The binder covers a patch of short strands and adjoining loops near the N-terminus of the target sequence, which comes from an acyltransferase of Pseudoprevotella muciniphila and may be a single domain of it. The binder is an 84-residue minibinder.

Target sequence: MRCRIDYSGGLEIGQGTHIAWGTYIITHTHGYDHNNAPEPCPLRIGKNVFIGAKVIITPNVATIGDNAMIGTGSVVTKDVPENAVVAGNPARIIKYRELS

Starting design: STFELIINPRKNKPLKENQTFLSEFGKSFPLDLSKAKMSKDPKKVEKSVRDVLKNNKDVLSVTVEDDDEDPDDLEIFIIFKDEQ

Predicted complex (target, then binder):
Amino acid sequence: MRCRIDYSGGLEIGQGTHIAWGTYIITHTHGYDHNNAPEPCPLRIGKNVFIGAKVIITPNVATIGDNAMIGTGSVVTKDVPENAVVAGNPARIIKYRELS
Amino acid sequence: STFELIINPRKNKPLKENQTFLSEFGKSFPLDLSKAKMSKDPKKVEKSVRDVLKNNKDVLSVTVEDDDEDPDDLEIFIIFKDEQ
């Protein structure tokens, strides 16, 4: 099984973050014509984020906040707030984590 | 069994890779590439990544190539030994 992590458009990942198998993170786009030069879509992923298996993080997501959880099989198309639990295609907020 | 990690960094940009990957068998692969030296030469990058990972007994291979789609990018392929 594989992960594909695209740093080409700018990617920072905070300490303690875990990324499960089959996950693809995309940080660039060619618009609607693949002959275009790639355009960076920088992404910051916070600390202690859990990214489930077979997740796709599409271009133009700018932030995934600290302590967020992304459910297995999710397609993330929008920023994820800190402490949010998201799932689905497209991913939607299910709840917020309760942290001690 | 194997776990493959593909990383697409920009040439000459620092790679701030320091997180843990989880396999389908529940094995954890902590990875820190923050000390790898990026350059325009895939062979120099390959040597640097191999050196950074030399004491990681789960790493089976490291290959670095120019990216097929973008000449300013690299592809770093890391294959890990995984559980069955």

The binder's first strand forms backbone hydrogen bonds along the target from Met1 to Ser8, and its second strand does the same from target Thr17 to Trp21. All structures and effects on binding described here come from computation, not experiment. Each candidate makes one mutation in the binder, starting from the best design so far, and is compared with that design.

## Candidate 1

What happens when Pro9, in the binder's first strand, changes to Val?

Result: Predicted affinity increases, and Val9 is carried forward. Proline only grazes target Tyr7, while valine lightly touches both Tyr7 and Ser8, and binder Asn8 now rests against target Asp6. Valine generally suits a strand better than proline, so the gain may come from the backbone.

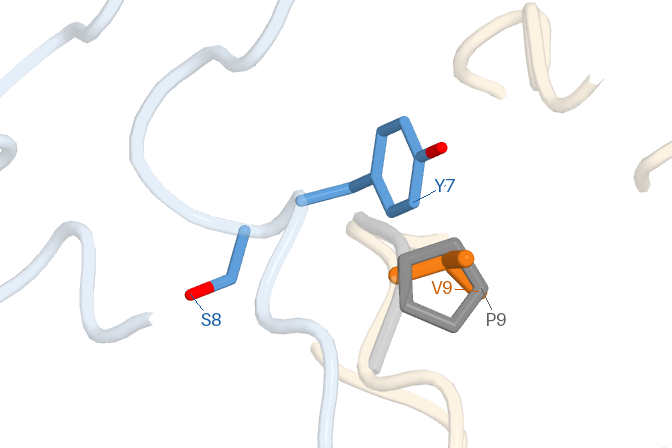
Pro9 to Val near target Tyr7 and Ser8, with the old side chain gray, the new one orange and target residues blue. In every panel, a dashed line is a polar contact in that particular model; only those that persist from model to model count as bonds in the text.

## Candidate 2

How does Ile6 to Arg, in the same strand, fare?

Result: It ranks far worse. Isoleucine lies against target Arg2 and Arg4, whereas arginine loses the Arg2 contact and puts a positive charge beside Arg4. Repulsion is a likely cause. Target Arg4 also loses its bonds to binder Asn8 and Glu75, and binder Thr2 loses its backbone bond to target Met1.

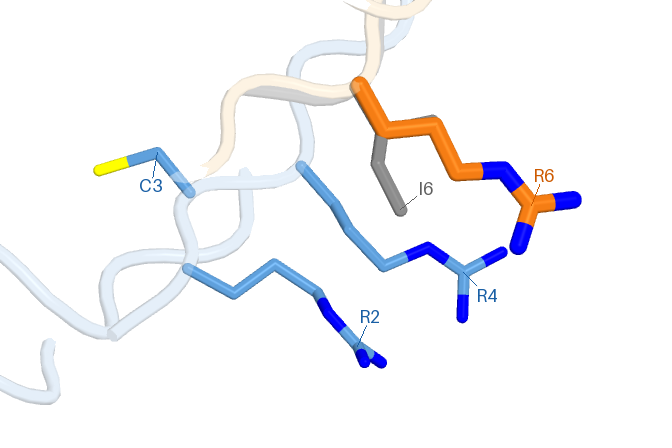
Ile6 to Arg, with target Arg2, Cys3 and Arg4.

## Candidate 3

Does Glu75 to Asp, in the fifth strand, make a difference?

Result: It is predicted to be tolerated, with no real gain, so Glu75 stays. The shorter acid keeps the salt bridge to target Arg4, which may be enough even though binder Asn8 loses its hydrogen bond to that arginine.

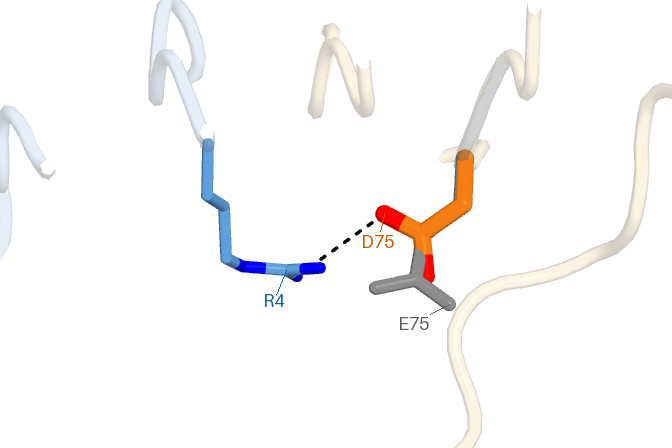
Glu75 to Asp beside target Arg4.

## Candidate 4

What about Glu69 to Asp, in a binder loop?

Result: The candidate ranks about the same and is not kept. Glutamate only brushes target His30 and aspartate has no lasting contact, so there is probably little to lose.

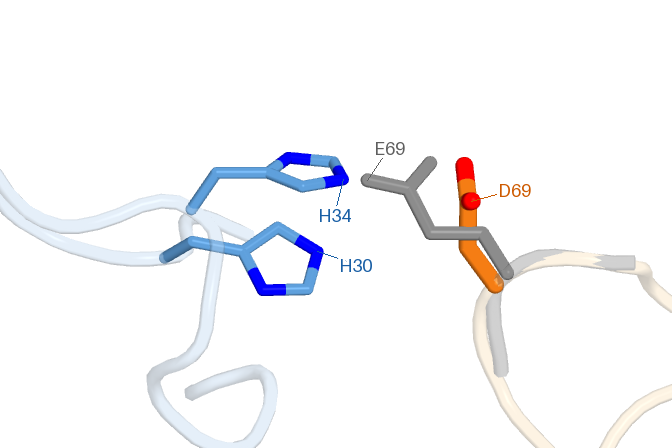
Glu69 to Asp, with target His30 and His34.

## Candidate 5

What is the effect of Gln19 to His, in the second strand?

Result: Predicted affinity decreases. Histidine still sits against target Ile13 and Ile19 but lacks glutamine's hydrogen bond to target Tyr7. The rigid, polar ring seems to offer nothing in exchange.

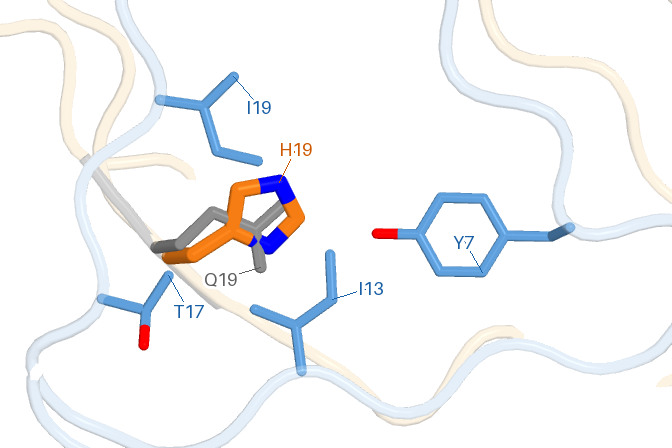
Gln19 to His among target Tyr7, Ile13, Thr17 and Ile19.

## Candidate 6

How does Leu31 to Ile, in the third strand, compare?

Result: It ranks better, and Ile31 joins Val9 in the best design so far. Neither side chain makes steady contact with the target, so the contacts do not explain the gain. An effect on the binder's own fold is possible.

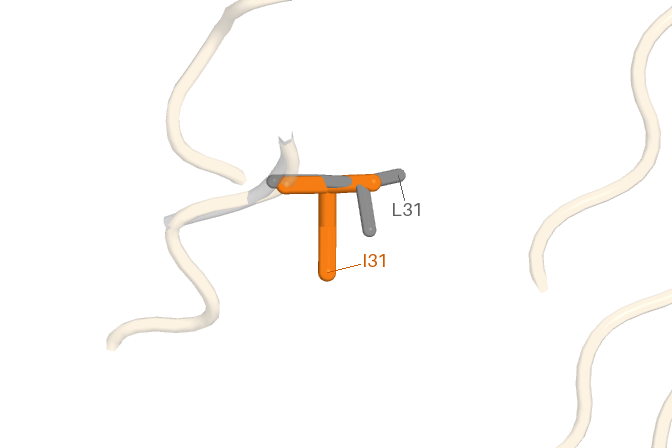
Leu31 to Ile, with no target residue near enough to draw.

## Candidate 7

What follows from Asp73 to Trp, in the fifth strand?

Result: The mutation is expected to hurt. Aspartate hardly reaches target Ser8, while tryptophan lies against Ser8, His28 and Pro38, and binder Arg10 also settles on Ser8. These added contacts do not explain the loss, but they show that touching more of the target need not improve a design.

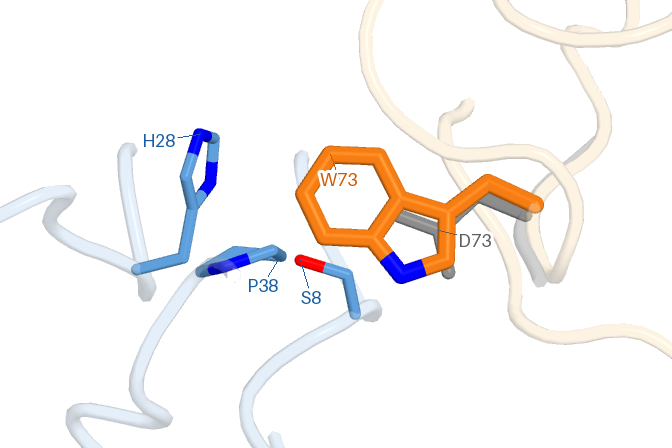
Asp73 to Trp, with target Ser8, His28 and Pro38.

## Candidate 8

How does the fifth strand take Glu75 to Leu?

Result: This is predicted to destabilize the complex. Leucine only skims target Arg4 and cannot form glutamate's salt bridge. That loss probably outweighs a contact gained between binder Gln19 and target Ile19.

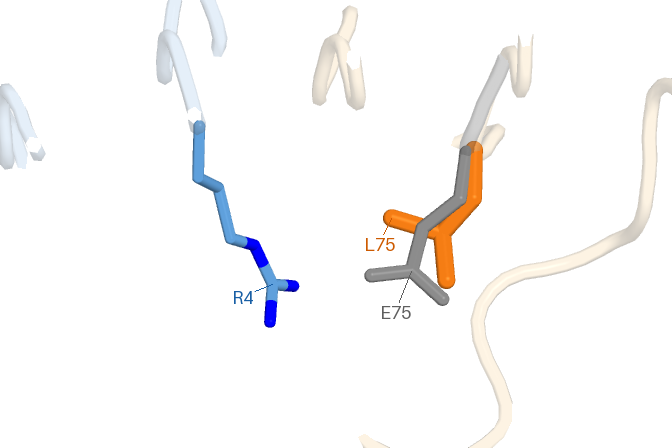
Glu75 to Leu beside target Arg4.

## Candidate 9

Does Arg10 to Ser, in the first strand, matter?

Result: The candidate ranks worse. Both side chains make only glancing contact with target Ser8, so the cost may be indirect: binder Asn8 loses its hydrogen bond to target Arg4, and binder Leu15 comes off target Tyr7.

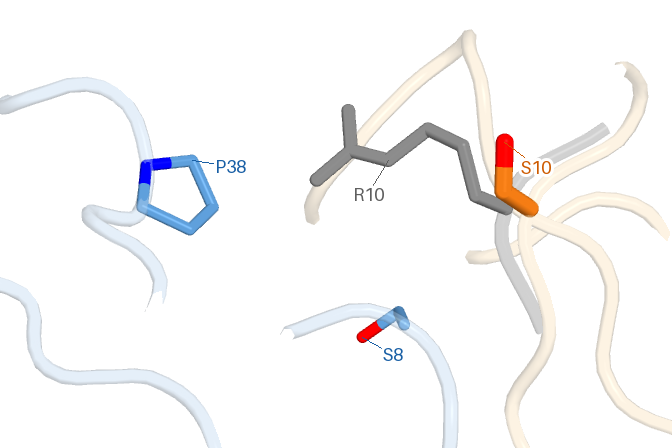
Arg10 to Ser, with target Ser8 and Pro38.

## Candidate 10

What does Leu5 to Phe do in the first strand?

Result: Predicted affinity decreases sharply. Leucine touches target Cys3, and phenylalanine reaches Ile5 as well, so the contacts alone do not account for the drop. The ring may be too bulky for the space between the proteins.

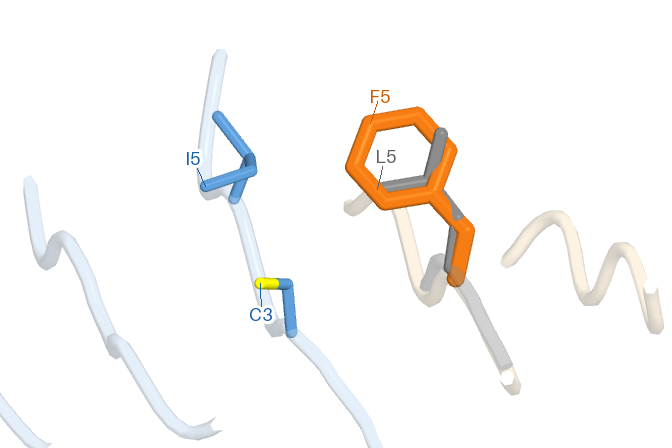
Leu5 to Phe, with target Cys3 and Ile5.

## Candidate 11

Where does Ile6 to Val, in the first strand, rank?

Result: It ranks about level, and Ile6 stays. Valine keeps the contacts with target Arg2 and Arg4 and the backbone bonds to Cys3 and Ile5, though binder Phe3 loses touch with Arg2. Unlike arginine, either uncharged, branched side chain appears to fit here.

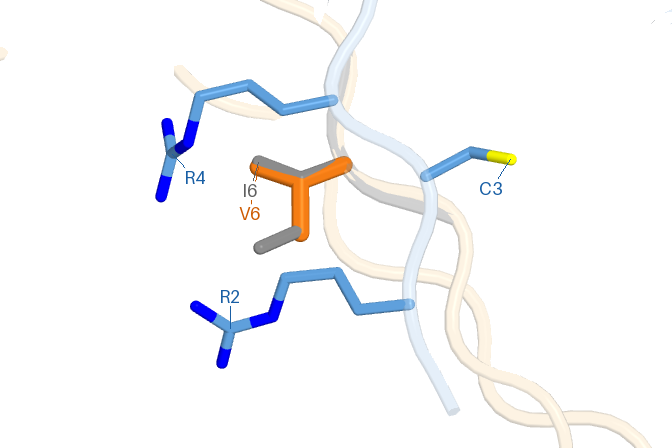
Ile6 to Val, with target Arg2, Cys3 and Arg4.

## Candidate 12

What comes of Leu22 to Glu, in the second strand?

Result: It is predicted to be damaging. Leucine covers target His18, Ala20 and Phe50. Glutamate keeps the backbone bonds to target Ile19 and Trp21 but covers only Ala20, suggesting that a charge is a poor match for this largely nonpolar patch.

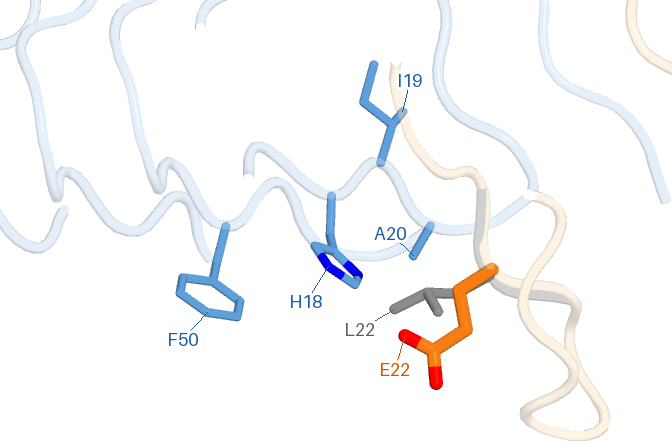
Leu22 to Glu, with target His18, Ile19, Ala20 and Phe50.

## Candidate 13

How does the loop mutation Leu15 to Met turn out?

Result: It is expected to hurt. Leucine leans on the ring of target Tyr7, whereas methionine holds no steady contact. The more flexible chain may be harder to keep in place.

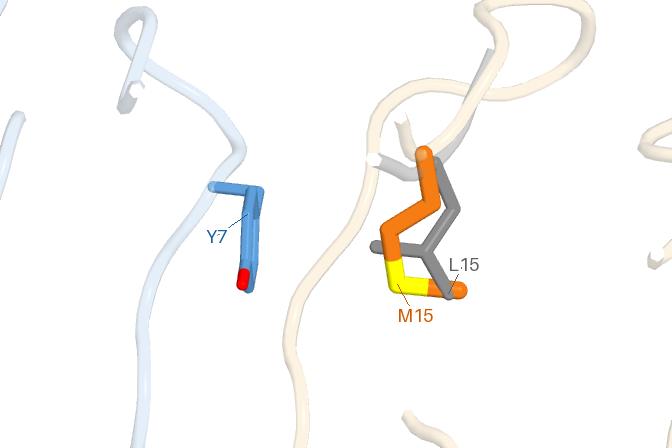
Leu15 to Met near target Tyr7.

## Candidate 14

In the same loop, what is predicted for Glu17 to Tyr?

Result: The design ranks worse. Tyrosine still contacts target Tyr7, without glutamate's hydrogen bond, and binder Leu15 loses its own contact with Tyr7. The large ring may be crowding Leu15 out.

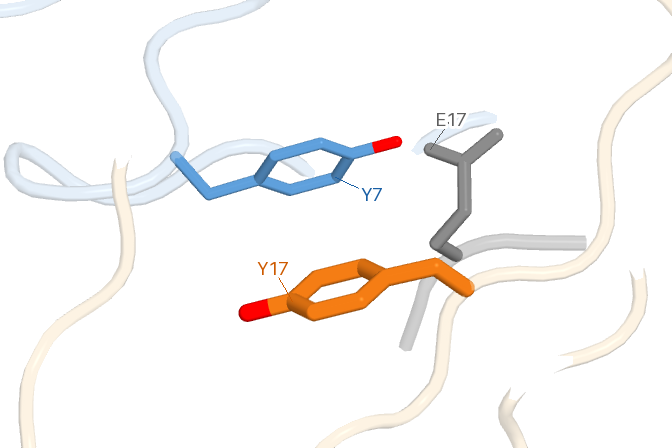
Glu17 to Tyr near target Tyr7.

## Candidate 15

And how does Glu17 to Thr fare?

Result: Predicted affinity is essentially unchanged, and the mutation is not kept. Threonine also gives up the hydrogen bond while staying against target Tyr7, which suggests that the bond contributes little.

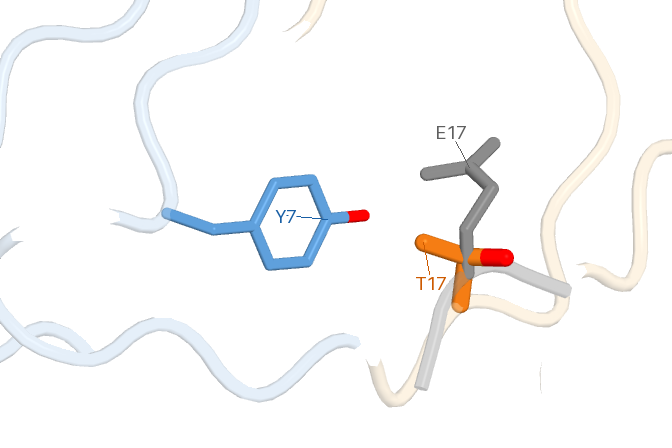
Glu17 to Thr near target Tyr7.

## Candidate 16

What happens with Glu75 to Arg, in the fifth strand?

Result: The charge reversal is predicted to be damaging. The salt bridge to target Arg4 disappears, as does the hydrogen bond from binder Asn8, and the new arginine finds no steady partner on the target. Together with the aspartate and leucine variants, this points to a need for negative charge.

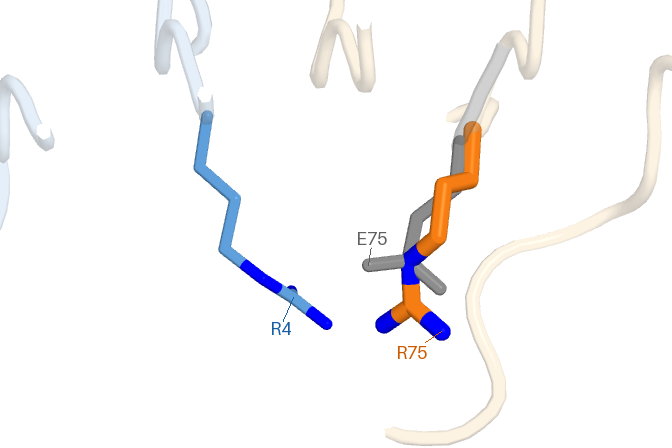
Glu75 to Arg beside target Arg4.

## Candidate 17

What is the effect of Glu17 to Leu, back in the loop?

Result: It is predicted to stabilize the complex, and Leu17 is carried forward. Leucine lies against target Tyr7 with no hydrogen bond, while binder Gln19 trades its bond to Tyr7 for bonds to the backbone of target Ile13 and Gly14. A medium-sized nonpolar side chain may suit the ring better than tyrosine or threonine does, and the shift of Gln19 may contribute.

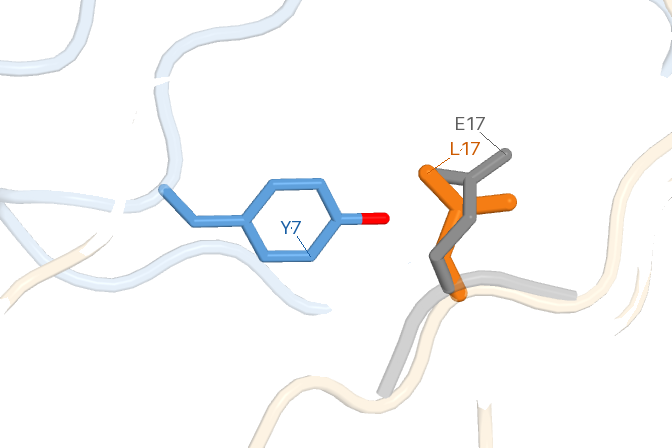
Glu17 to Leu near target Tyr7.

## Candidate 18

What does Phe21 to Tyr do in the second strand?

Result: The candidate ranks far worse. Phenylalanine nestles among target Cys3, Ile5 and Ile19. Tyrosine leaves that cluster for Gly16 and His18, with backbone bonds to Thr17 and Ile19, probably because its hydroxyl is costly to bury. Other contacts rearrange too: binder Leu5 meets target Cys3 and Ile5, while binder Phe3 and Glu4 no longer rest on target Arg2.

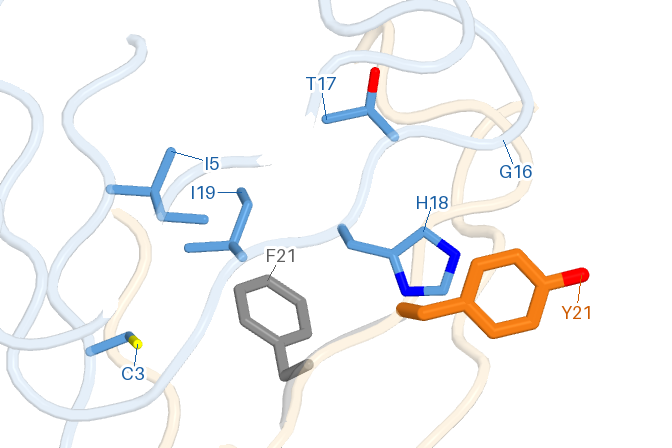
Phe21 to Tyr, with target Cys3, Ile5, Gly16, Thr17, His18 and Ile19.

## Candidate 19

How does Gln19 to Leu, in the same strand, compare?

Result: It is predicted to be tolerated but brings no gain, so Gln19 stays. Leucine loses the hydrogen bonds to target Ile13 and Gly14 but contacts Ile19 as well as Ile13, and binder Thr20 gains a backbone bond to target Thr17. Nonpolar contact may compensate here in a way it does not with the more polar histidine, although that mutation precedes Leu17.

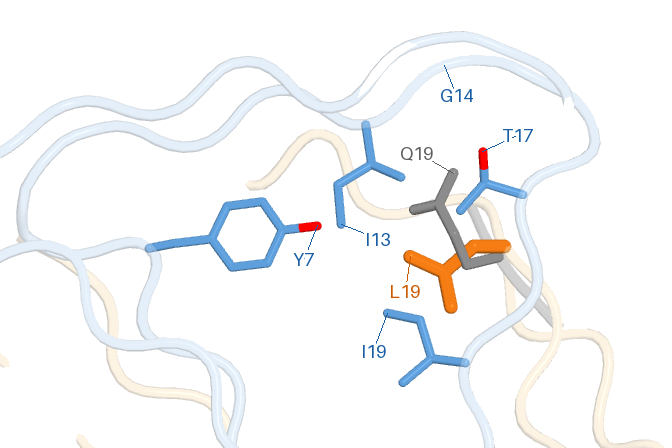
Gln19 to Leu, with target Tyr7, Ile13, Gly14, Thr17 and Ile19.

## The overall best design

Candidate 17 is the best overall. It combines Pro9 to Val, Leu31 to Ile and Glu17 to Leu, ranks far better than the starting design, and has a confidently predicted interface.

Final design: STFELIINVRKNKPLKLNQTFLSEFGKSFPIDLSKAKMSKDPKKVEKSVRDVLKNNKDVLSVTVEDDDEDPDDLEIFIIFKDEQ

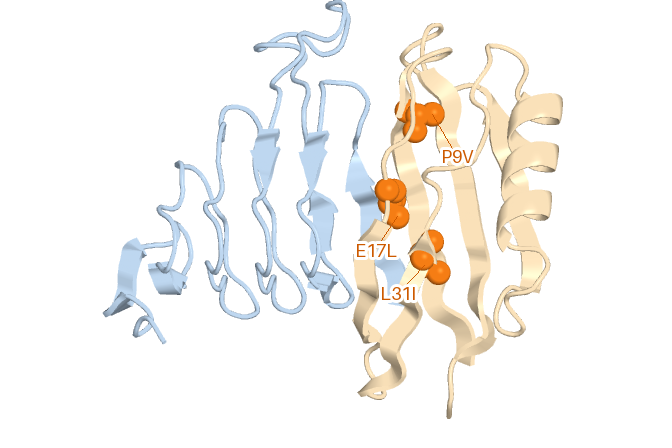
The final complex, with the target pale blue, the binder pale orange and side chains that differ from the start as orange spheres.

## What this target wants

The predictions favor two binder strands paired with the target's backbone. Binder Thr2, Glu4, Ile6 and Asn8 bond along target Met1 to Ser8, and binder Thr20 and Leu22 bond to target Ile19 and Trp21.

Around these strands, they favor nonpolar side chains of matching size: binder Phe21 among target Cys3, Ile5 and Ile19, binder Leu22 over target His18, Ala20 and Phe50, and binder Leu15 and Leu17 against target Tyr7. Target Arg4 is best met by an acid at binder position 75 and by Ile or Val at position 6, while binder Glu4 forms a salt bridge with target Arg2. Binder position 19 accepts Gln or Leu, and Val9 and Ile31 are favored despite little or no target contact.

In the binder, the predictions disfavor positive charge at 6 or 75, loss of the acid at 75, an acid at 22, a hydroxyl on the ring at 21, and aromatic replacements at 5, 17, 19 or 73. They also prefer Arg to Ser at 10 and Leu to Met at 15.